The target is an ImmA/IrrE family metallo-endopeptidase from Jeotgalibacillus proteolyticus: MKGVVLLKLWKTDLENYIENLYLSIDVFKPSQIDPETVAARLGIALRYEALPSKCLMIDGVCYIFLDERLSDHEQKRYFCHELCHALLHVGSQRNMPLSFRQLQEWRATNFMQQACVPTFMLEKVIQGIRFESHAVNAIAKAFSVEHDLASKRLQQYLRMKKEQEFFYQMQQLLTNQKY

The starting design is a 71-residue minibinder: MDLDKFEEYARLVFEYFRRQGKASPEYERAYERFMRAIRAAMADPDDPELQDEYYDAVFELSDEFQKALRQ

Folding the sequences together gives this model.
Amino acid sequence: MKGVVLLKLWKTDLENYIENLYLSIDVFKPSQIDPETVAARLGIALRYEALPSKCLMIDGVCYIFLDERLSDHEQKRYFCHELCHALLHVGSQRNMPLSFRQLQEWRATNFMQQACVPTFMLEKVIQGIRFESHAVNAIAKAFSVEHDLASKRLQQYLRMKKEQEFFYQMQQLLTNQKY
Amino acid sequence: MDLDKFEEYARLVFEYFRRQGKASPEYERAYERFMRAIRAAMADPDDPELQDEYYDAVFELSDEFQKALRQ
Repeated sequence: MKGVVLLKLWKTDLENYIENLYLSIDVFKPSQIDPETVAARLGIALRYEALPSKCLMIDGVCYIFLDERLSDHEQKRYFCHELCHALLHVGSQRNMPLSFRQLQEWRATNFMQQACVPTFMLEKVIQGIRFESHAVNAIAKAFSVEHDLASKRLQQYLRMKKEQEFFYQMQQLLTNQKY
Repeated sequence: MDLDKFEEYARLVFEYFRRQGKASPEYERAYERFMRAIRAAMADPDDPELQDEYYDAVFELSDEFQKALRQ
């Protein structure tokens, strides 16, 4: 073979945003996606209270309140949900701006799912796993998330990967047949 | 992913296989399903039912594409 062209799989704007955000704060493995670590590194004040989780600006400081009555897995999920709202306030300071229009396009639920289980870490966790049930278990364990979220992220990833592979196979065919 | 380019490639590949006599009736039905599904998904990207139909159509067309390659 005279050369191997590296196939660069594309990522969505949201996937790129989350990867760049986490790398900018030295978060590069699943165990580091915990509320205390992420909040501290983004300059977000984190509090635990017996009240529904929310994000607020108080005297110029961005706060995320997490409901202390929830399990650790639930608190992480709600943290990642509130994180998109916090980034409306603190994102520019990190050279990671997030506009309200952009958040509307991405939707907060999709942001939460990607922030809990980012694609660039997900790929590494499932590498070499052949069975979907084993992959779901590995994701849930590595990212400390509920199985339904792990399953959702796996299916999103597999659908997109298959779509991209098909796209590139067609592109390759068209390129080779021009001669 | 640029969905307009995906649509364009699907059309060009279908025309390529048709000219070679490799576009089965099953391939043509999968192609037509894909073209309807991708256009619907582009028009309403937030509809989960349209997203499910889009991916089902993608997978069906991918299967027919592979069959045509093997001919």

Binder helices 1 and 3 lie against a helical stretch of the target from Arg159 to Gln177, rich in nonpolar side chains such as Phe166, Phe167, Met170, Leu173 and Leu174. A binder loop also reaches target Arg107. Every structure and binding outcome here is computed, not measured. Each mutant is built from, and compared with, the best design so far, called the incumbent. Replacements always refer to the binder.

## Mutant 1: K5Q/L12F

Problem: In binder helix 1, Lys5 rests on target Phe167 and Leu12 on target Leu174. What does K5Q/L12F do?

Solution: Predicted binding is unchanged, so the starting design remains the incumbent. Gln5 and Phe12 keep the same partners, suggesting that neither spot demands an exact shape.

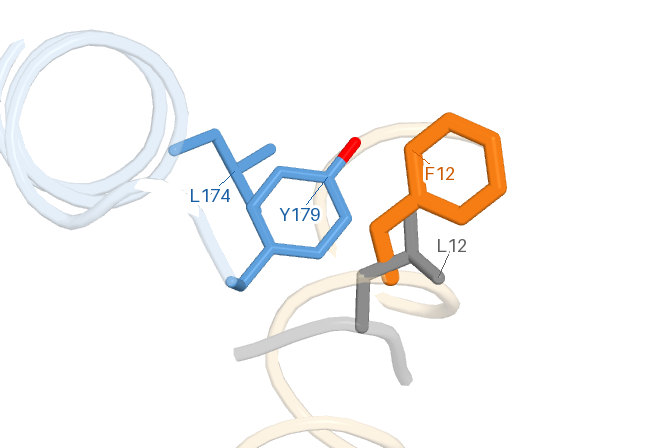
L12F beside target Leu174 and Tyr179, with the old side chain gray, the new one orange and target residues blue. Here and below, any dashes link polar atoms that lie close in one sampled model; a bond that most other predictions lack is treated as absent in the text.

## Mutant 2: K5R/Y16I

Problem: Binder Lys5 touches target Phe167, and Tyr16, further along helix 1, meets target Leu173 and Gln177. How does K5R/Y16I fare?

Solution: The pair is predicted to be tolerated, and the incumbent stays. Arg5 still reaches Phe167, while Ile16 retains only Gln177. The ring's contact with Leu173 appears dispensable.

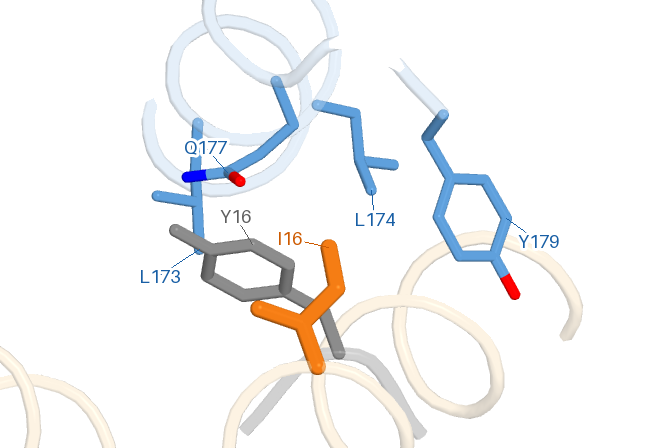
Y16I with target Leu173, Leu174, Gln177 and Tyr179.

## Mutant 3: D46P/F65L

Problem: Binder loop residue Asp46 forms a salt bridge with target Arg107. Phe65, in helix 3, lies against target Phe166, Gln169, Met170 and Leu173. What follows from D46P/F65L?

Solution: Predicted affinity holds level, leaving the incumbent in place. Pro46 has no lasting target contact, Leu65 keeps Phe166 and Leu173, and binder helix 1 loses touch with Leu173. The contacts do not explain why these losses cost so little.

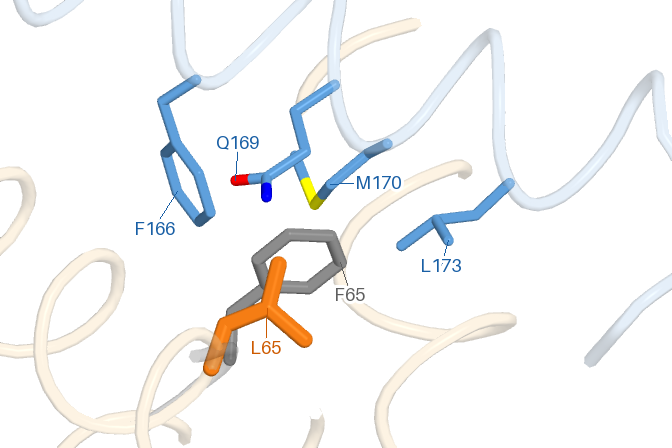
F65L with target Phe166, Gln169, Met170 and Leu173.

## Mutant 4: D46Q/F65W

Problem: D46Q/F65W alters the same Arg107 salt bridge and the same ring beside target Phe166. Does the prediction move?

Solution: The modelled interaction is about as strong, and neither replacement is kept. Gln46 trades the salt bridge for a backbone hydrogen bond with Arg107 and a hydrogen bond to target Asn110. Trp65 keeps all the phenylalanine's partners, so this position seems to accept nonpolar groups of varied size.

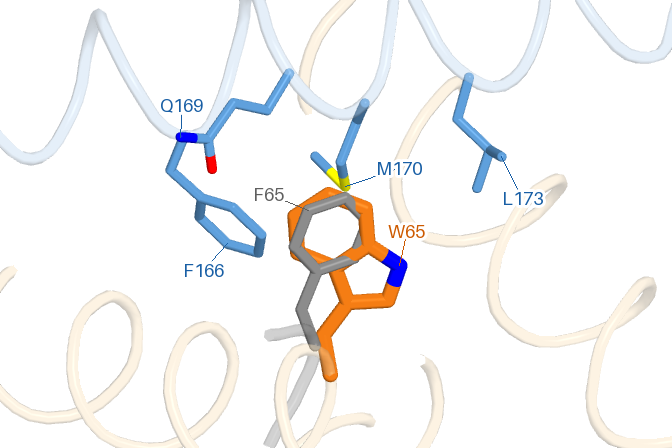
F65W with target Phe166, Gln169, Met170 and Leu173.

## Mutant 5: F6M/Y9N

Problem: In binder helix 1, Phe6 contacts target Glu163, Phe166, Phe167 and Met170. Tyr9 covers target Phe167, Met170 and Leu174 and hydrogen-bonds to Gln171. What is expected of F6M/Y9N?

Solution: The pair is computed to be neutral and is not carried forward. Met6 retains the nonpolar partners, while Asn9 keeps Met170 and Leu174 but loses the hydrogen bond. Flexible, greasy methionine plausibly stands in for the ring.

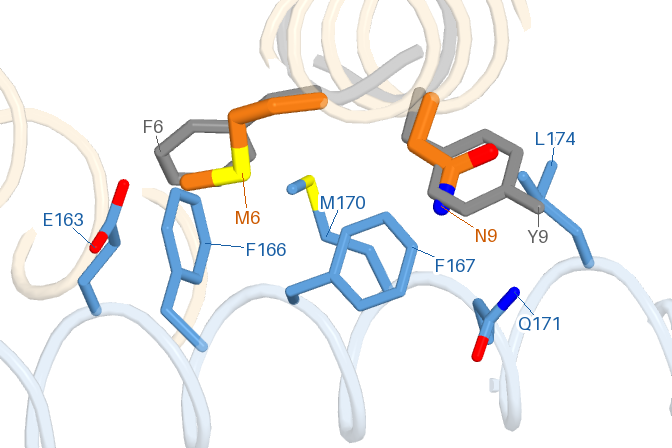
Y9N and F6M with target Glu163, Phe166, Phe167, Met170, Gln171 and Leu174.

## Mutant 6: Y9A/V58M

Problem: Binder Tyr9 spans the target from Phe167 to Leu174, and Val58, in helix 3, touches target Glu163. What does Y9A/V58M bring?

Solution: Predicted binding stays much the same, as does the incumbent. Ala9 keeps only Phe167 and Met170, while the longer Met58 adds Phe166. A gain may offset a loss, though both Tyr9 mutants suggest its hydrogen bond is optional.

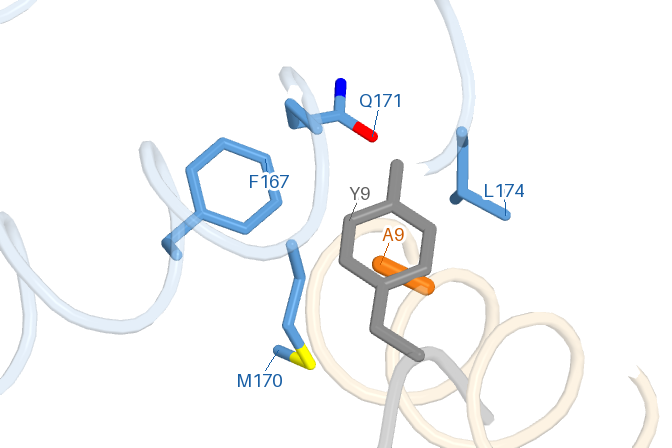
Y9A with target Phe167, Met170, Gln171 and Leu174.

## Mutant 7: V13S/Q66R

Problem: Binder Val13, in helix 1, sits among target Met170, Leu173 and Leu174. Gln66, in helix 3, hydrogen-bonds to target Gln169. How does V13S/Q66R compare?

Solution: It is predicted to be tolerated, without displacing the incumbent. Ser13 touches only Met170, and Arg66 merely grazes Gln169. Neither the leucine contacts nor the hydrogen bond seems essential here.

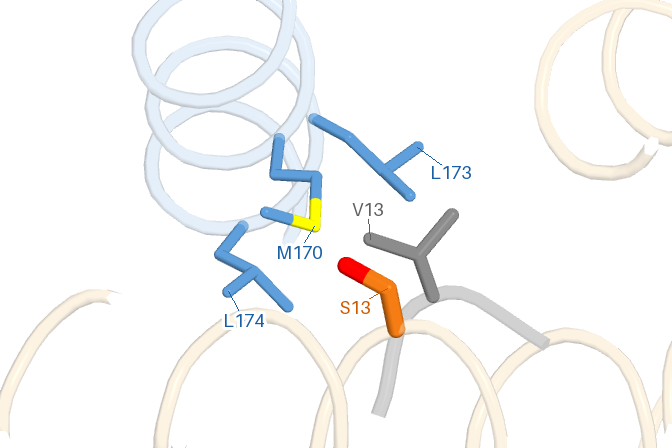
V13S with target Met170, Leu173 and Leu174.

## Mutant 8: M1Q/F59M

Problem: Met1, at the binder's tip, contacts target Trp10, Glu163, Gln164 and Phe167. Phe59, in helix 3, leans on target Arg159 and Lys162. What happens with M1Q/F59M?

Solution: Predicted affinity is essentially unchanged, and the incumbent stands. Gln1 only brushes target Lys11, and Met59 scarcely reaches Lys162. A chain end and a ring against flexible, charged side chains may have contributed little.

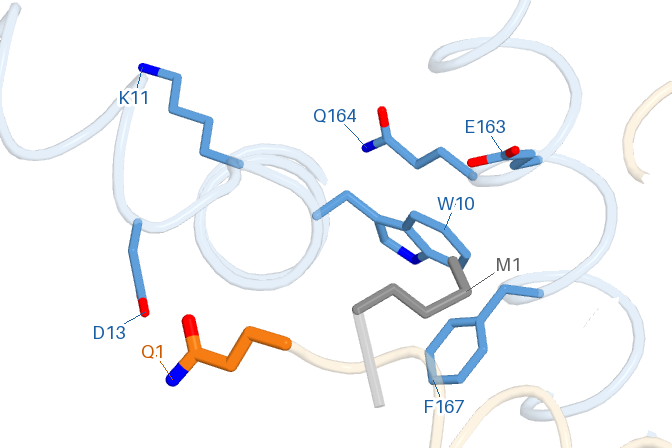
M1Q with target Trp10, Lys11, Asp13, Glu163, Gln164 and Phe167.

## Mutant 9: V13S/F59D

Problem: Binder Val13 meets target Met170, Leu173 and Leu174, while Phe59 faces target Arg159 and Lys162. What is the effect of V13S/F59D?

Solution: The modelled interaction holds steady, so nothing is carried forward. Ser13 again keeps only Met170. Asp59 complements the nearby positive charges in principle, but here it hardly meets Lys162.

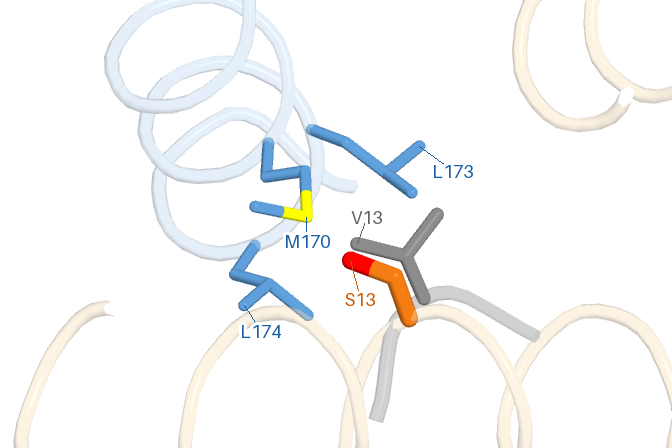
V13S with target Met170, Leu173 and Leu174.

## Mutant 10: F6K/D63E

Problem: Binder Phe6 nestles against target Glu163, Phe166, Phe167 and Met170. Asp63, in helix 3, has no persistent target contact. How does F6K/D63E fare?

Solution: Predicted binding is stronger, and this mutant becomes the incumbent. Lys6 gives up Phe166 and Met170, keeps Phe167 and forms a salt bridge with Glu163. Binder Phe34 now reaches Phe167, and binder Val58 reaches Phe166. Glu63 stays off the target, so the new charge pair and repacking are plausible causes, though neither replacement is tested alone.

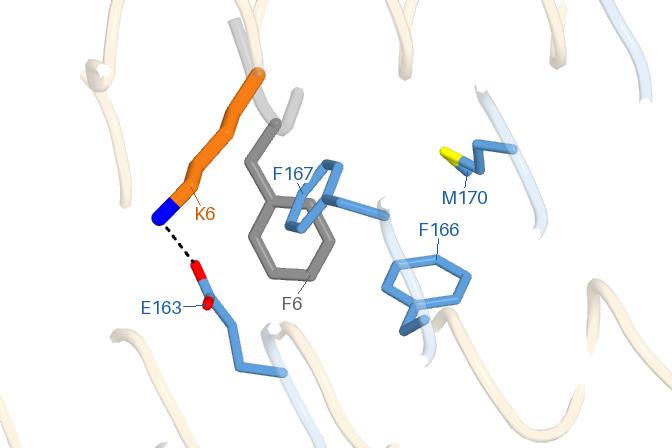
F6K with target Glu163, Phe166, Phe167 and Met170.

## Mutant 11: A10T/Q66E

Problem: In the incumbent, Ala10 of helix 1 lightly touches target Met170, and Gln66 hydrogen-bonds to target Gln169. What does A10T/Q66E do?

Solution: Predicted affinity decreases, and the pair is dropped. Thr10 settles against Met170, while Glu66 loses hold of the target. Since Arg66 also lost the hydrogen bond and was tolerated, the added negative charge or crowding by branched threonine may matter more.

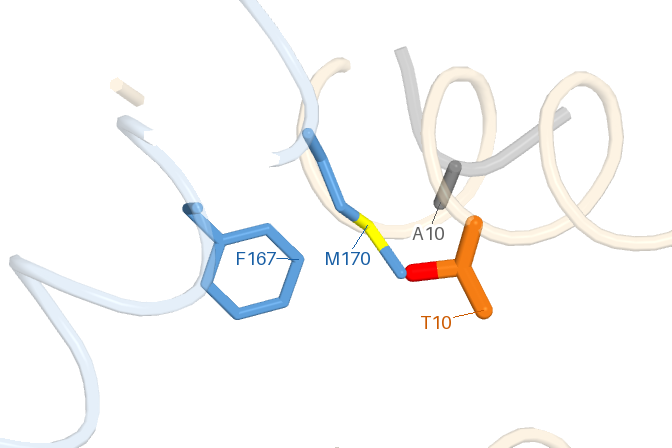
A10T with target Phe167 and Met170.

## Mutant 12: D44W/F59D

Problem: Binder loop residue Asp44 makes no lasting target contact, and Phe59 rests on target Arg159 and Lys162. What comes of D44W/F59D?

Solution: The pair is computed to be favorable and joins F6K/D63E in the new incumbent. Trp44 lies against target Leu103, and Asp59 forms a salt bridge with Lys162. Binder Asp46 regains its salt bridge to target Arg107 and adds a backbone hydrogen bond with Asn110. The tryptophan may anchor the loop on a nonpolar spot. F59D brought no gain alongside V13S, but that different background leaves the credit unresolved.

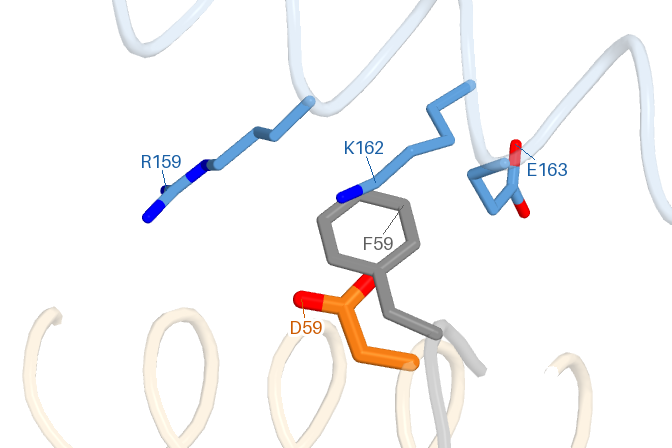
F59D with target Arg159, Lys162 and Glu163.

## Mutant 13: V13I/V58W

Problem: Binder Val13 contacts target Met170, Leu173 and Leu174, and Val58 now touches target Glu163 and Phe166. How does V13I/V58W compare?

Solution: The modelled interaction gets weaker, so both valines stay. Ile13 keeps the same partners, and Trp58 adds target Lys162 and Phe167. However, the binder shifts: its Tyr16 and Phe17 leave the target, and its Asp46 approaches the like-charged target Asp13. Methionine was tolerated at 58, so the bulkier, rigid tryptophan may act as a wedge.

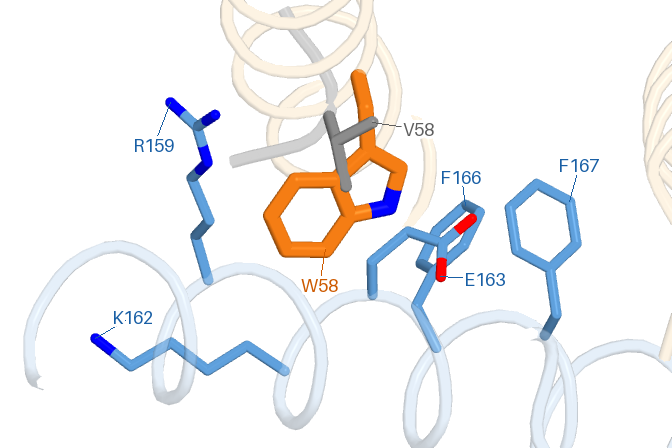
V58W with target Arg159, Lys162, Glu163, Phe166 and Phe167.

## Mutant 14: Q51D/Q66Y

Problem: In binder helix 3, Gln51 skims target Arg159, and Gln66 hydrogen-bonds to target Gln169. What is expected of Q51D/Q66Y?

Solution: The pair is predicted to be damaging, and the incumbent remains. Asp51 makes no salt bridge with Arg159, and Tyr66 touches Gln169 without hydrogen bonding. Binder Asp46 loses its links to target Arg107 and Asn110. A disturbed loop may contribute, although losing the Arg107 bridge was tolerated earlier.

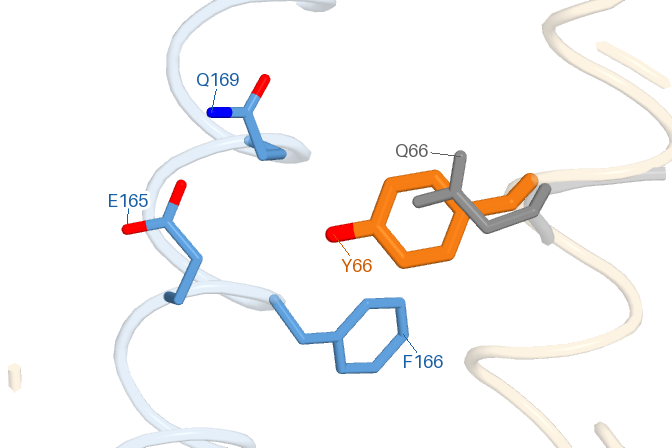
Q66Y with target Glu165, Phe166 and Gln169.

## Mutant 15: K6F/A40R

Problem: Binder Lys6 pairs with target Glu163 and touches Phe167. Ala40, in helix 2, has no steady partner on the target. What does K6F/A40R do?

Solution: Predicted affinity increases, making this the incumbent. Phe6 recovers Phe166 and Met170, and binder Lys5 and Tyr9 return to Phe167. Arg40 makes no lasting target contact. The ring may suit this nonpolar patch better now that the loop has changed, or Arg40 may help indirectly. Either way, the Lys6 salt bridge is dispensable.

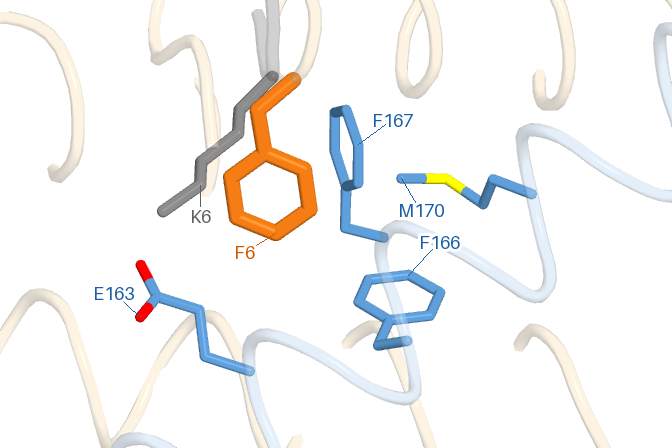
K6F with target Glu163, Phe166, Phe167 and Met170.

## What the target wants

The best design is A40R/D44W/F59D/D63E, with a confidently modelled interface and predicted binding far stronger than at the start: MDLDKFEEYARLVFEYFRRQGKASPEYERAYERFMRAIRRAMAWPDDPELQDEYYDAVDELSEEFQKALRQ

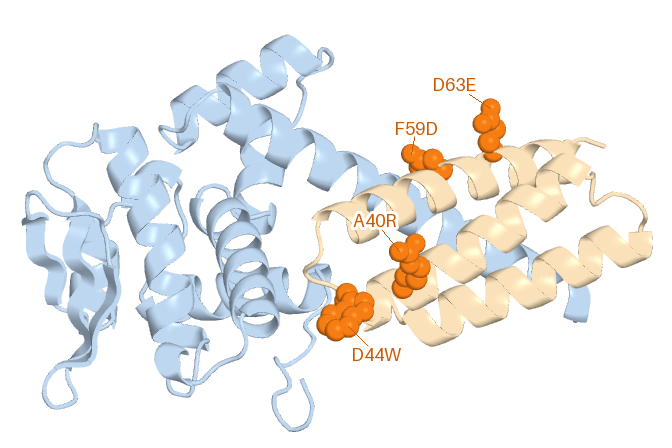
The final complex, with the target pale blue, the binder pale orange and side chains that differ from the start as orange spheres.

The predictions favor nonpolar cover for target Phe166, Phe167, Met170, Leu173 and Leu174, supplied mainly by binder Phe6, Tyr9, Val13 and Phe65, though each tolerates some substitution. They also favor an engaged loop, with bulky Trp44 on target Leu103 and acidic Asp46 bonding to target Arg107 and Asn110.

Along binder helix 3, Asp52 pairs with target Arg159, and Tyr54 and Tyr55 hydrogen-bond to target Glu163, although these positions are untested. Position 59 needs no ring, and its aspartate has no steady target contact in the final model.

The predictions favor keeping a modest side chain at binder position 58, alanine at 10 and glutamine at 51 and 66. The combinations to avoid are V13I/V58W, A10T/Q66E and Q51D/Q66Y, with the blame within each pair uncertain.